Target, a Halobacteria cytotoxic translational repressor of a toxin-antitoxin stability system: MSEEWTWQLRAPAKRTYDDLDEHARSRITDKLDDIVTDRWRDPDDYLEPLTGAPHSKLRIGQFRLGAECDHDDQVLDIYTIERRGGAYKPGDD

Starting design, a 91-residue minibinder: SKYAAFTKEVAAFIYSQGPKWKEYGDKLLENFAAFEKKMKSMGKPITNETFKAFMLKKLAIFVKNGKEDGPPGYLEIAARIKKMLMDFLAQ

The predicted pose of the binder on its target:
């Protein structure tokens, strides 16, 4: 077996994740599992850097996740989970 | 774009190595399309510098996957692709 990536939810993301319904939770975990098992792309290929933000963006369906790769431990860290179309979106264009 | 055309040329070379290489060529094309989409969404052009970084990362993955369970000859194929890349970038 070669090196494998894993993912984990940090405390803020875990709290949001626990409040989601089962279908939303499954959609997020299924995609994260797909990302960390993709032997043709590493996880940072899925991340978009954001100017002025501490974390890169990872889109999963209707959700936007704040994420970073730890290449030393090969962990995709998820720091935030936000639903698209949240209350603070007036200048999204 | 010249980067898309070159990537197709590399995929064609990979396919020519035999049917066991089909997934490797398919994944290169798929990953380039994703790279194009990502760069467009960020409002950034693909340049020689970003394309070189993309291709060298894909070559590293090619070698890693070849070592793990790929067909024989993956090192020679990777070396040939790297030469094609350097020649392309020197134009």
């Amino acid at each position: 077996m070669s090196e494998e990536w894993t993912w984990q939810l940090r405390a803020p993301a875990k709290r949001t994740y626990d409040d989601l319904d089962e279908h939303a939770r499954s959609r997020i975990t299924d995609k994260l599992d797909d990302i960390v098992t993709d032997r043709w792309r590493d996880p940072d290929d899925y991340l978009e850097p954001l100017t002025g933000a501490p974390h890169s963006k990872l889109r999963i369906g209707q959700f936007r996740l704040g994420a970073e790769c730890d290449h030393d431990d090969q962990v995709l860290d998820i720091y935030t989970i936000e639903r698209r179309g949240g209350a603070y979106k007036p200048g999204d264009d | 774009s010249k980067y898309a055309a070159f990537t197709k040329e590399v995929a064609a070379f990979i396919y020519s190595q035999g049917p066991k290489w089909k997934e490797y060529g398919d994944k290169l094309l798929e990953n380039f399309a994703a790279f194009e989409k990502k760069m467009k969404s960020m409002g950034k052009p693909i340049t020689n510098e970003t394309f070189k970084a993309f291709m060298l990362k894909k070559l590293a993955i090619f070698v890693k996957n070849g070592k793990e369970d790929g067909p024989p000859g993956y090192l020679e194929i990777a070396a040939r692709i790297k030469k094609m890349l350097m020649d392309f970038l020197a134009q």

The site runs from the target's Arg39 to Pro49. A loop presents Arg39, Trp40 and Arg41, followed by an acidic stretch containing Asp42, Asp44, Asp45 and Glu48. The binder meets it with helices 2 and 3.

Every structure here is computed, and every binding outcome is inferred from those structures rather than measured. Each step mutates the current lead, initially the starting design, and only improvements are carried forward.

## Step 1: Y24F, N65Y, D69W

The binder's Tyr24 and Asn65 rest against target Trp40, while its Asn65 hydrogen-bonds and Asp69 salt-bridges to target Arg39. For this variant, predicted binding strength shrinks sharply. No reliable pose emerges, so losing the polar partners of Arg39 is only a possible cause.

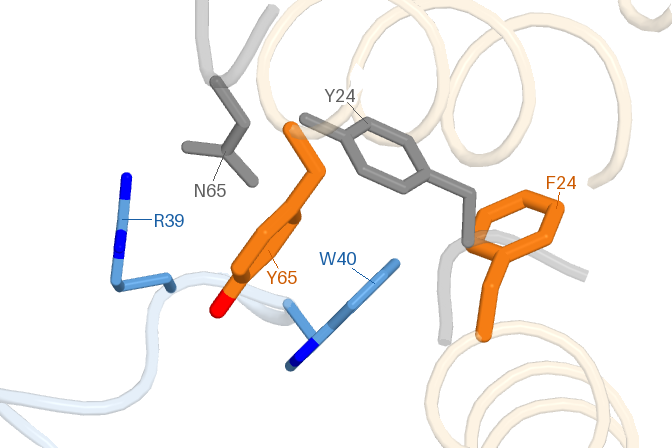
N65Y and Y24F beside target Arg39 and Trp40, with old side chains gray, new ones orange and target residues blue. Here and below, any dashes link polar atoms that lie close in one sampled model; the text counts only contacts that most of the models share.

## Step 2: Y24F, S41Y

Binder Tyr24 touches target Trp40, and binder Ser41 hydrogen-bonds to target Glu48. The affinity prediction comes back far down. The binder cannot be placed with confidence. Y24F is shared with step 1, which makes it a suspect, but neither step isolates it.

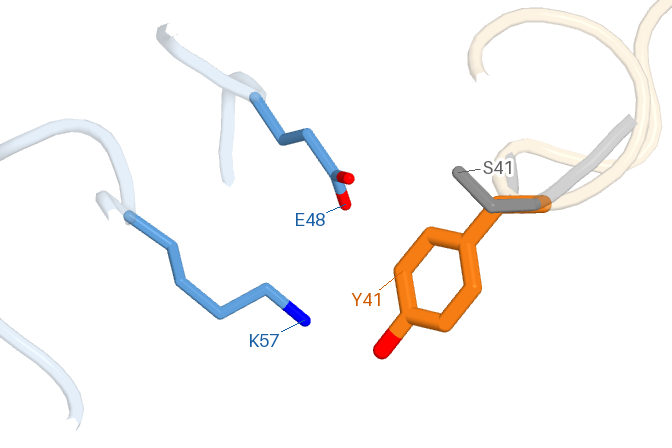
S41Y near target Glu48 and Lys57, with the variant laid onto the earlier design's pose.

## Step 3: E23P, Y24S, N31D

The binder's Glu23 and Tyr24 lie against target Trp40, and its Asn31 bonds to that residue's backbone and touches target Arg41. What happens to modelled binding is that it drops steeply. With no dependable pose, contacts cannot explain this. Proline may disrupt helix 2, and serine gives up an aromatic surface.

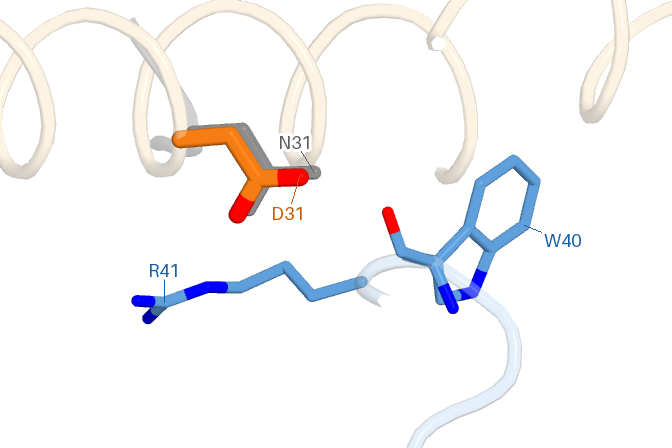
N31D near target Trp40 and Arg41, with the variant overlaid on the earlier design's pose.

## Step 4: K27W, M42L

Binder Lys27 leans on target Trp40, and binder Met42 on target Pro49. Compared with the current lead, the pair produces much looser predicted binding. The pose is uncertain; a bulky indole might crowd Trp40, but either mutation could be responsible.

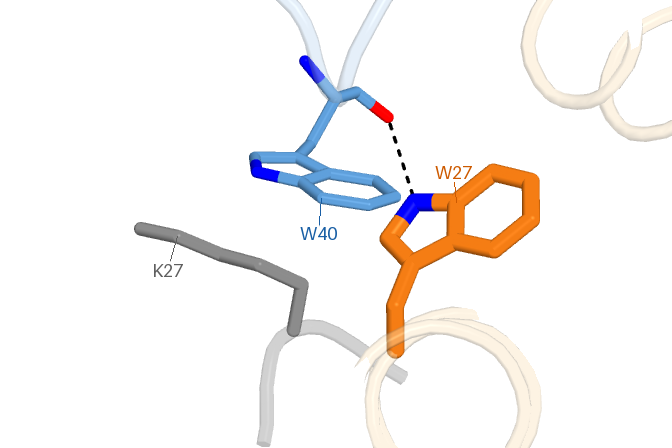
K27W beside target Trp40.

## Step 5: Y15F, T50S, K58R

Binder Lys58 salt-bridges to target Asp45 and bonds to the target's Trp40 backbone; binder Tyr15 and Thr50 have no lasting target contact. Predicted binding strength grows, and this variant becomes the current lead.

Arg58 keeps the salt bridge without the backbone bond, and positions 15 and 50 stay out of contact. Target Arg41 gains a hydrogen bond from binder Asn31 and packing from binder Ile61. The helices may seat better, though no single mutation can take the credit.

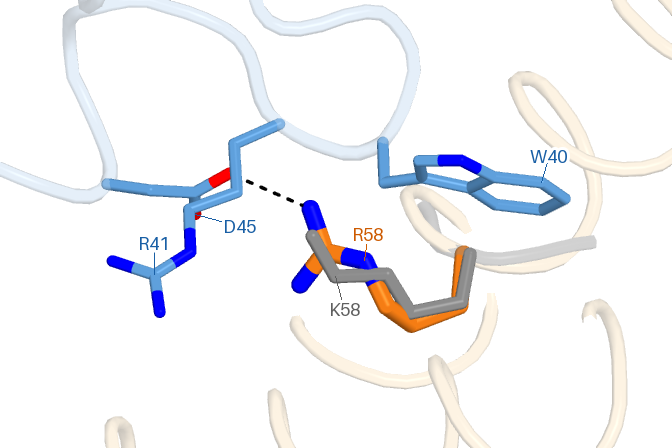
K58R with target Trp40, Arg41 and Asp45.

## Step 6: E23N, I61Y, E68T

The binder's Glu23 hydrogen-bonds to target Trp40, its Ile61 touches target Trp40 and Arg41, and its Glu68 pairs with target Arg39. Computed affinity is down.

Tyr61 spreads across the loop and bonds to the target's Asp42 backbone, but Asn23 and Thr68 scarcely reach their partners. Those lost polar contacts may outweigh anything the ring adds.

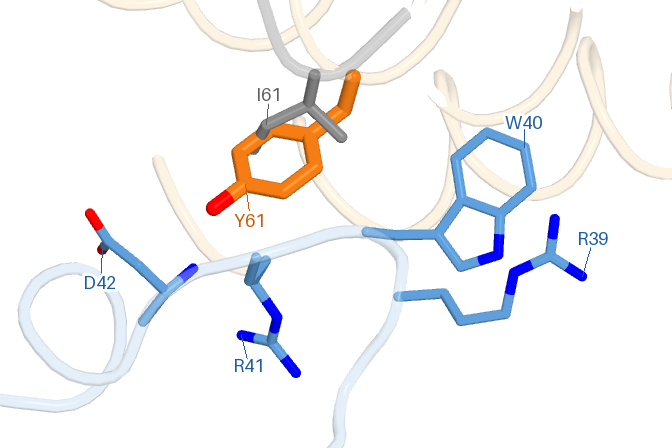
I61Y with target Arg39, Trp40, Arg41 and Asp42.

## Step 7: S41R, P71L

Binder Ser41 hydrogen-bonds to target Glu48, while Pro71, in a binder loop, makes no consistent contact. Modelled binding goes up, and both mutations join the current lead.

The new arginine salt-bridges to Glu48 and lies against target Arg59 despite their like charges. Leu71 stays off the interface, so the arginine is the likelier contributor.

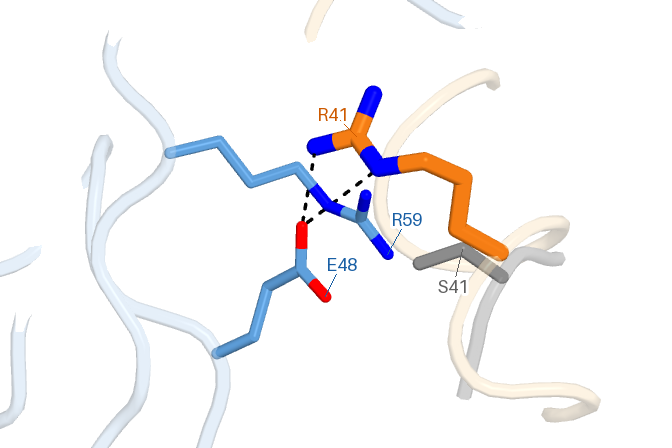
S41R with target Glu48 and Arg59.

## Step 8: R41V

Binder Arg41 engages target Glu48 and Arg59. Against the current lead, valine produces looser predicted binding. It only grazes those residues, and binder Asn31 stops packing against target Arg41. This lone mutation suggests that the position needs reach, positive charge or both.

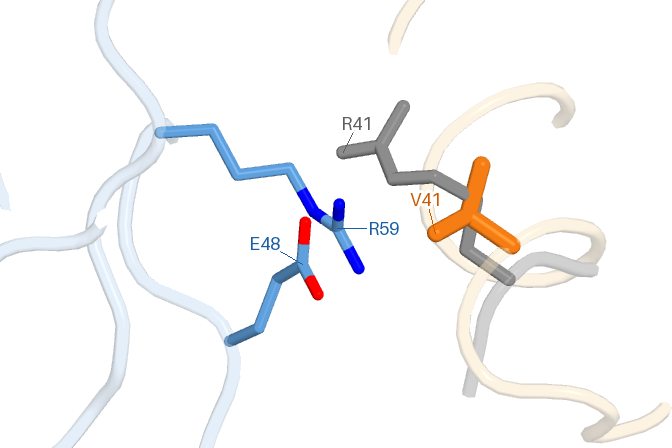
R41V with target Glu48 and Arg59.

## Step 9: R41D, M42A

Binder Arg41 pairs with target Glu48, and binder Met42 covers target Glu48 and Pro49. For this variant, expected binding strength shrinks. Asp41 puts a negative charge beside Glu48, and Ala42 falls out of contact. Repulsion and lost packing plausibly both contribute.

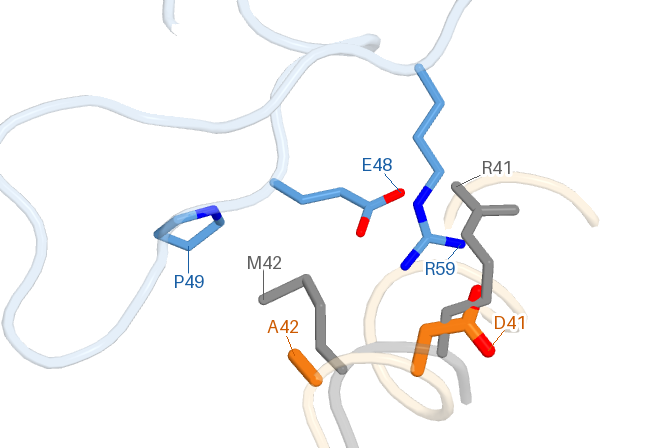
R41D and M42A with target Glu48, Pro49 and Arg59.

## Step 10: E23R

Binder Glu23, on helix 2, sits against target Trp40. The affinity prediction is about flat, so the current lead keeps glutamate. Arg23 touches Trp40 too, suggesting that a long side chain matters more here than the sign of its charge.

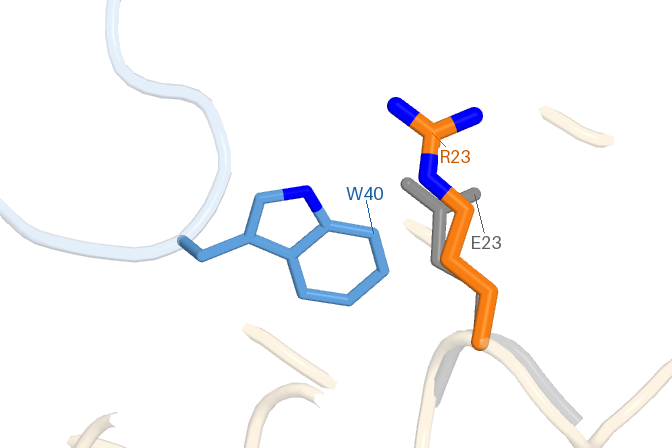
E23R beside target Trp40.

## Step 11: R41S, R58F, K64Q

The binder's Arg41 and Arg58 salt-bridge to target Glu48 and Asp45 respectively; its Lys64 has no regular partner. Modelled binding goes far down.

Ser41 hydrogen-bonds to Glu48, Phe58 rests on target Trp40, and Gln64 brushes target Ser2 and Glu3. Binder Lys38 also loses contacts with Asp45 and Glu48. Poorer charge pairing along the acidic stretch is the likely cost.

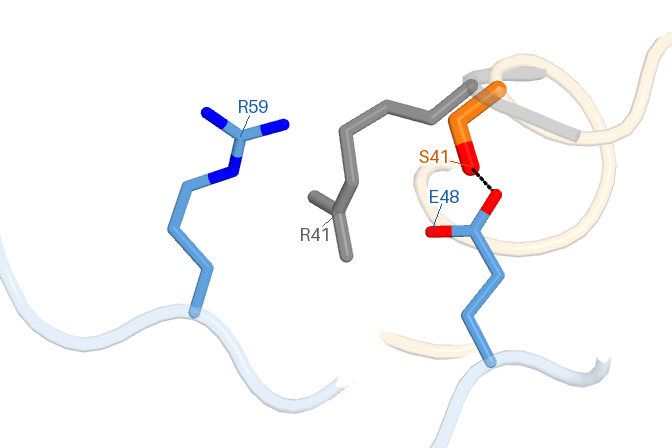
R41S with target Glu48 and Arg59.

## Step 12: K57F, I61Y

Binder Lys57 bridges target Asp42 and Asp45, and binder Ile61 contacts target Trp40 and Arg41. Relative to the current lead, these mutations produce far looser predicted binding.

Tyr61 makes the same contacts as in step 6, while Phe57 finds no stable partner. Removing the lysine's salt bridges is the more probable cause, although it is not tested alone.

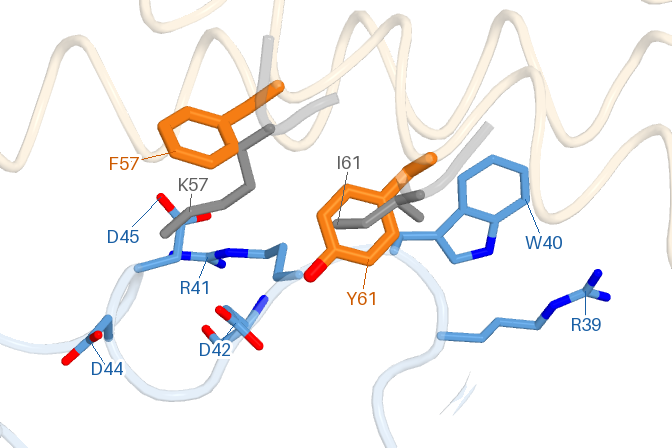
I61Y and K57F with target Arg39 through Asp42, Asp44 and Asp45.

## Step 13: A34W, R41K

Binder Ala34 just reaches target Arg41, while the binder's own Arg41 contacts target Glu48 and Arg59. The computed strength of binding shrinks.

Trp34 settles against target Arg41 and Asp45, but binder Asn31 and Lys38 give up contacts nearby. Lys41 keeps the Glu48 salt bridge and remains near Arg59 without packing against it. Tryptophan may disturb its neighbours, or lysine may lack the flat surface arginine offers.

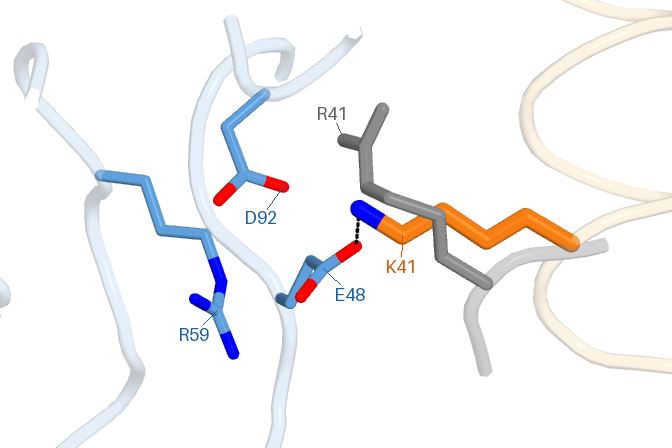
R41K with target Glu48, Arg59 and Asp92.

## Step 14: I61F

Binder Ile61, on helix 3, touches target Trp40 and Arg41. Predicted affinity is up, and this variant becomes the current lead.

Phe61 extends the packing to target Arg39 and Asp42, and binder Lys57 now also packs against target Asp45. The broad ring probably covers the loop better. Binder Asn31 loses its bond to the Trp40 backbone, as it does in both Tyr61 variants, so that loss appears tolerable.

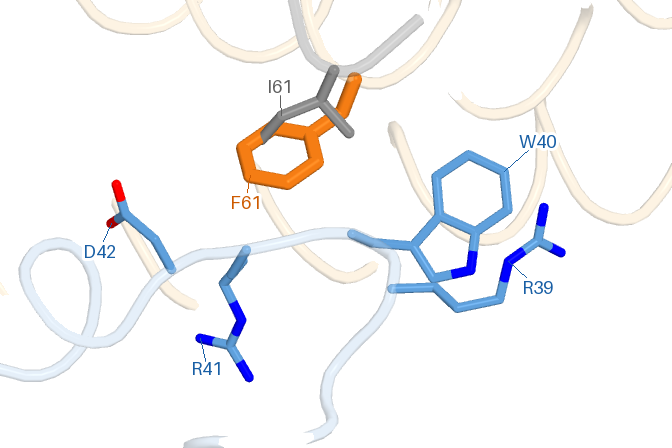
I61F with target Arg39, Trp40, Arg41 and Asp42.

## Step 15: F61K, K82H

Binder Phe61 spans target Arg39 through Asp42; binder Lys82, on helix 4, has no persistent contact. With these mutations, modelled binding goes down.

Lys61 salt-bridges to target Glu3 and Asp42 but packs only against target Trp40 and Arg41, and His82 remains uninvolved. New charge pairs apparently cannot replace the ring's coverage.

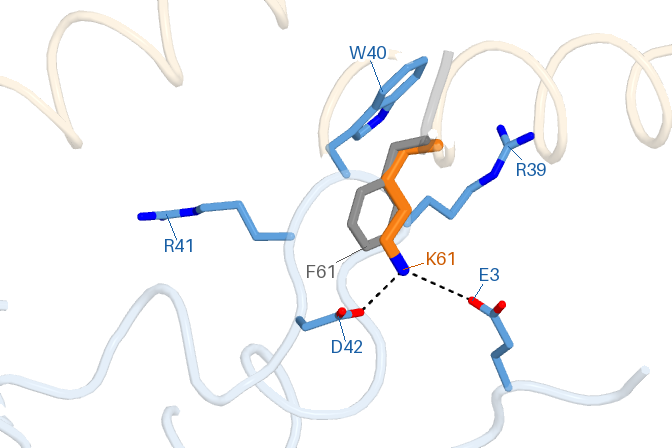
F61K with target Glu3 and Arg39 through Asp42.

## Step 16: R41M, F61L

Binder Arg41 meets target Glu48 and Arg59, and binder Phe61 covers the target loop. Compared with the current lead, the pair produces looser predicted binding.

Met41 still touches Arg59 but forms no salt bridge, while Leu61 reaches only target Trp40 and Arg41. Lost charge and reduced coverage could each explain the decline.

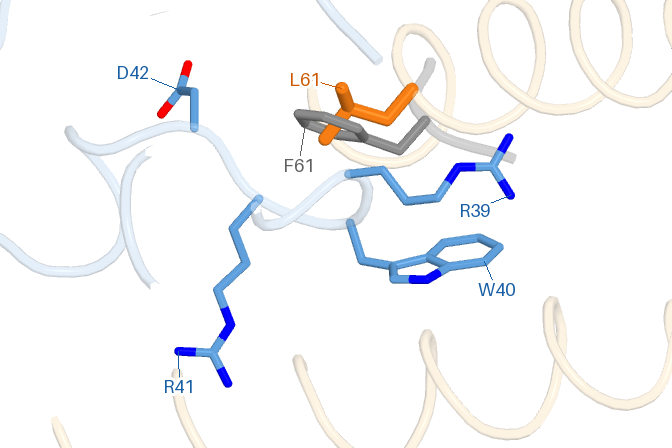
F61L with target Arg39, Trp40, Arg41 and Asp42.

## Step 17: N31L, K57H

Binder Asn31 hydrogen-bonds to target Arg41, and binder Lys57 pairs with target Asp42 and Asp45. For this variant, expected binding strength shrinks.

Leu31 retains only packing, and His57 offers a hydrogen bond to Asp42 in place of the salt bridges. Shorter and mostly neutral, histidine probably suits this acidic patch less well, though N31L may contribute.

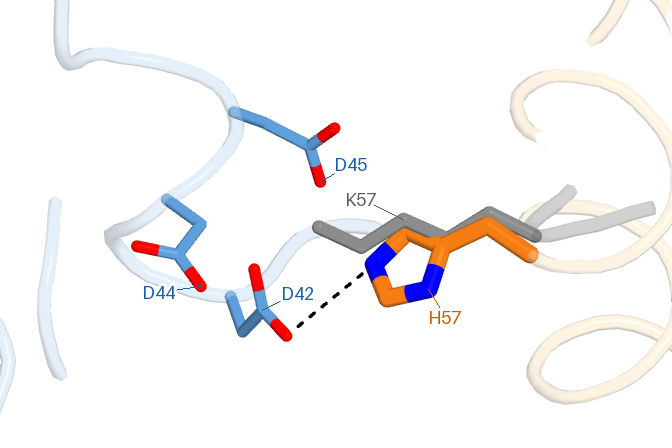
K57H with target Asp42, Asp44 and Asp45.

## Step 18: R41D, M42H, R58I

The binder's Arg41 and Arg58 pair with target Glu48 and Asp45, and its Met42 lies over target Glu48 and Pro49. Computed affinity is far down.

Asp41 faces the like-charged Glu48, His42 makes only glancing contact, and Ile58 skims target Trp40. As in step 11, removing both arginines accompanies a large loss, which points to the value of positive charge here.

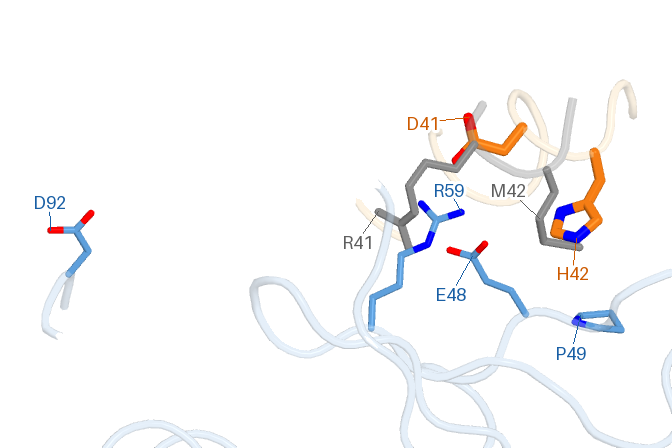
R41D and M42H with target Glu48, Pro49, Arg59 and Asp92.

## The resulting design and what the target wants

The best design comes from step 14 and carries Y15F, S41R, T50S, K58R, I61F and P71L. It is predicted to bind far better than the start, with a confidently modelled interface.

Final sequence: SKYAAFTKEVAAFIFSQGPKWKEYGDKLLENFAAFEKKMKRMGKPITNESFKAFMLKRLAFFVKNGKEDGLPGYLEIAARIKKMLMDFLAQ

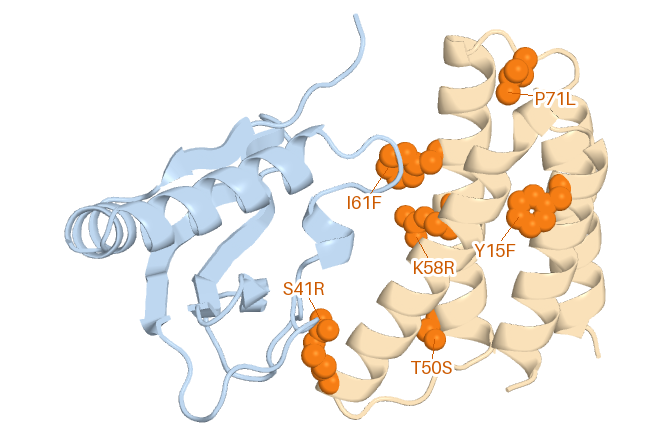
The whole final complex, with the target pale blue, the binder pale orange and side chains that differ from the start as orange spheres.

The predictions favor long, positive side chains facing the target's acidic stretch: binder Arg41 for Glu48, Lys57 for Asp42 and Asp45, and Arg58 for Asp45. Alongside them, binder Lys38 hydrogen-bonds to the target backbone and binder Met42 covers target Pro49.

At the target's Arg39 to Asp42 loop, they favor phenylalanine at binder position 61, the only improvement isolated by a single mutation. Tyrosine there remains unresolved because it always comes with other changes. The binder's Glu23, Tyr24 and Lys27 surround target Trp40, with arginine also tolerated at 23. Its Asn31 supplies a polar partner for target Arg41, as its Asn65, Glu68 and Asp69 do for target Arg39.

The predictions argue against short or acidic residues at binder position 41, uncharged ones at 57 and 58, and giving up the ring at 61. Binder positions 24 and 27 deserve caution, since every combination altering them loses a reliable pose, although neither is mutated alone.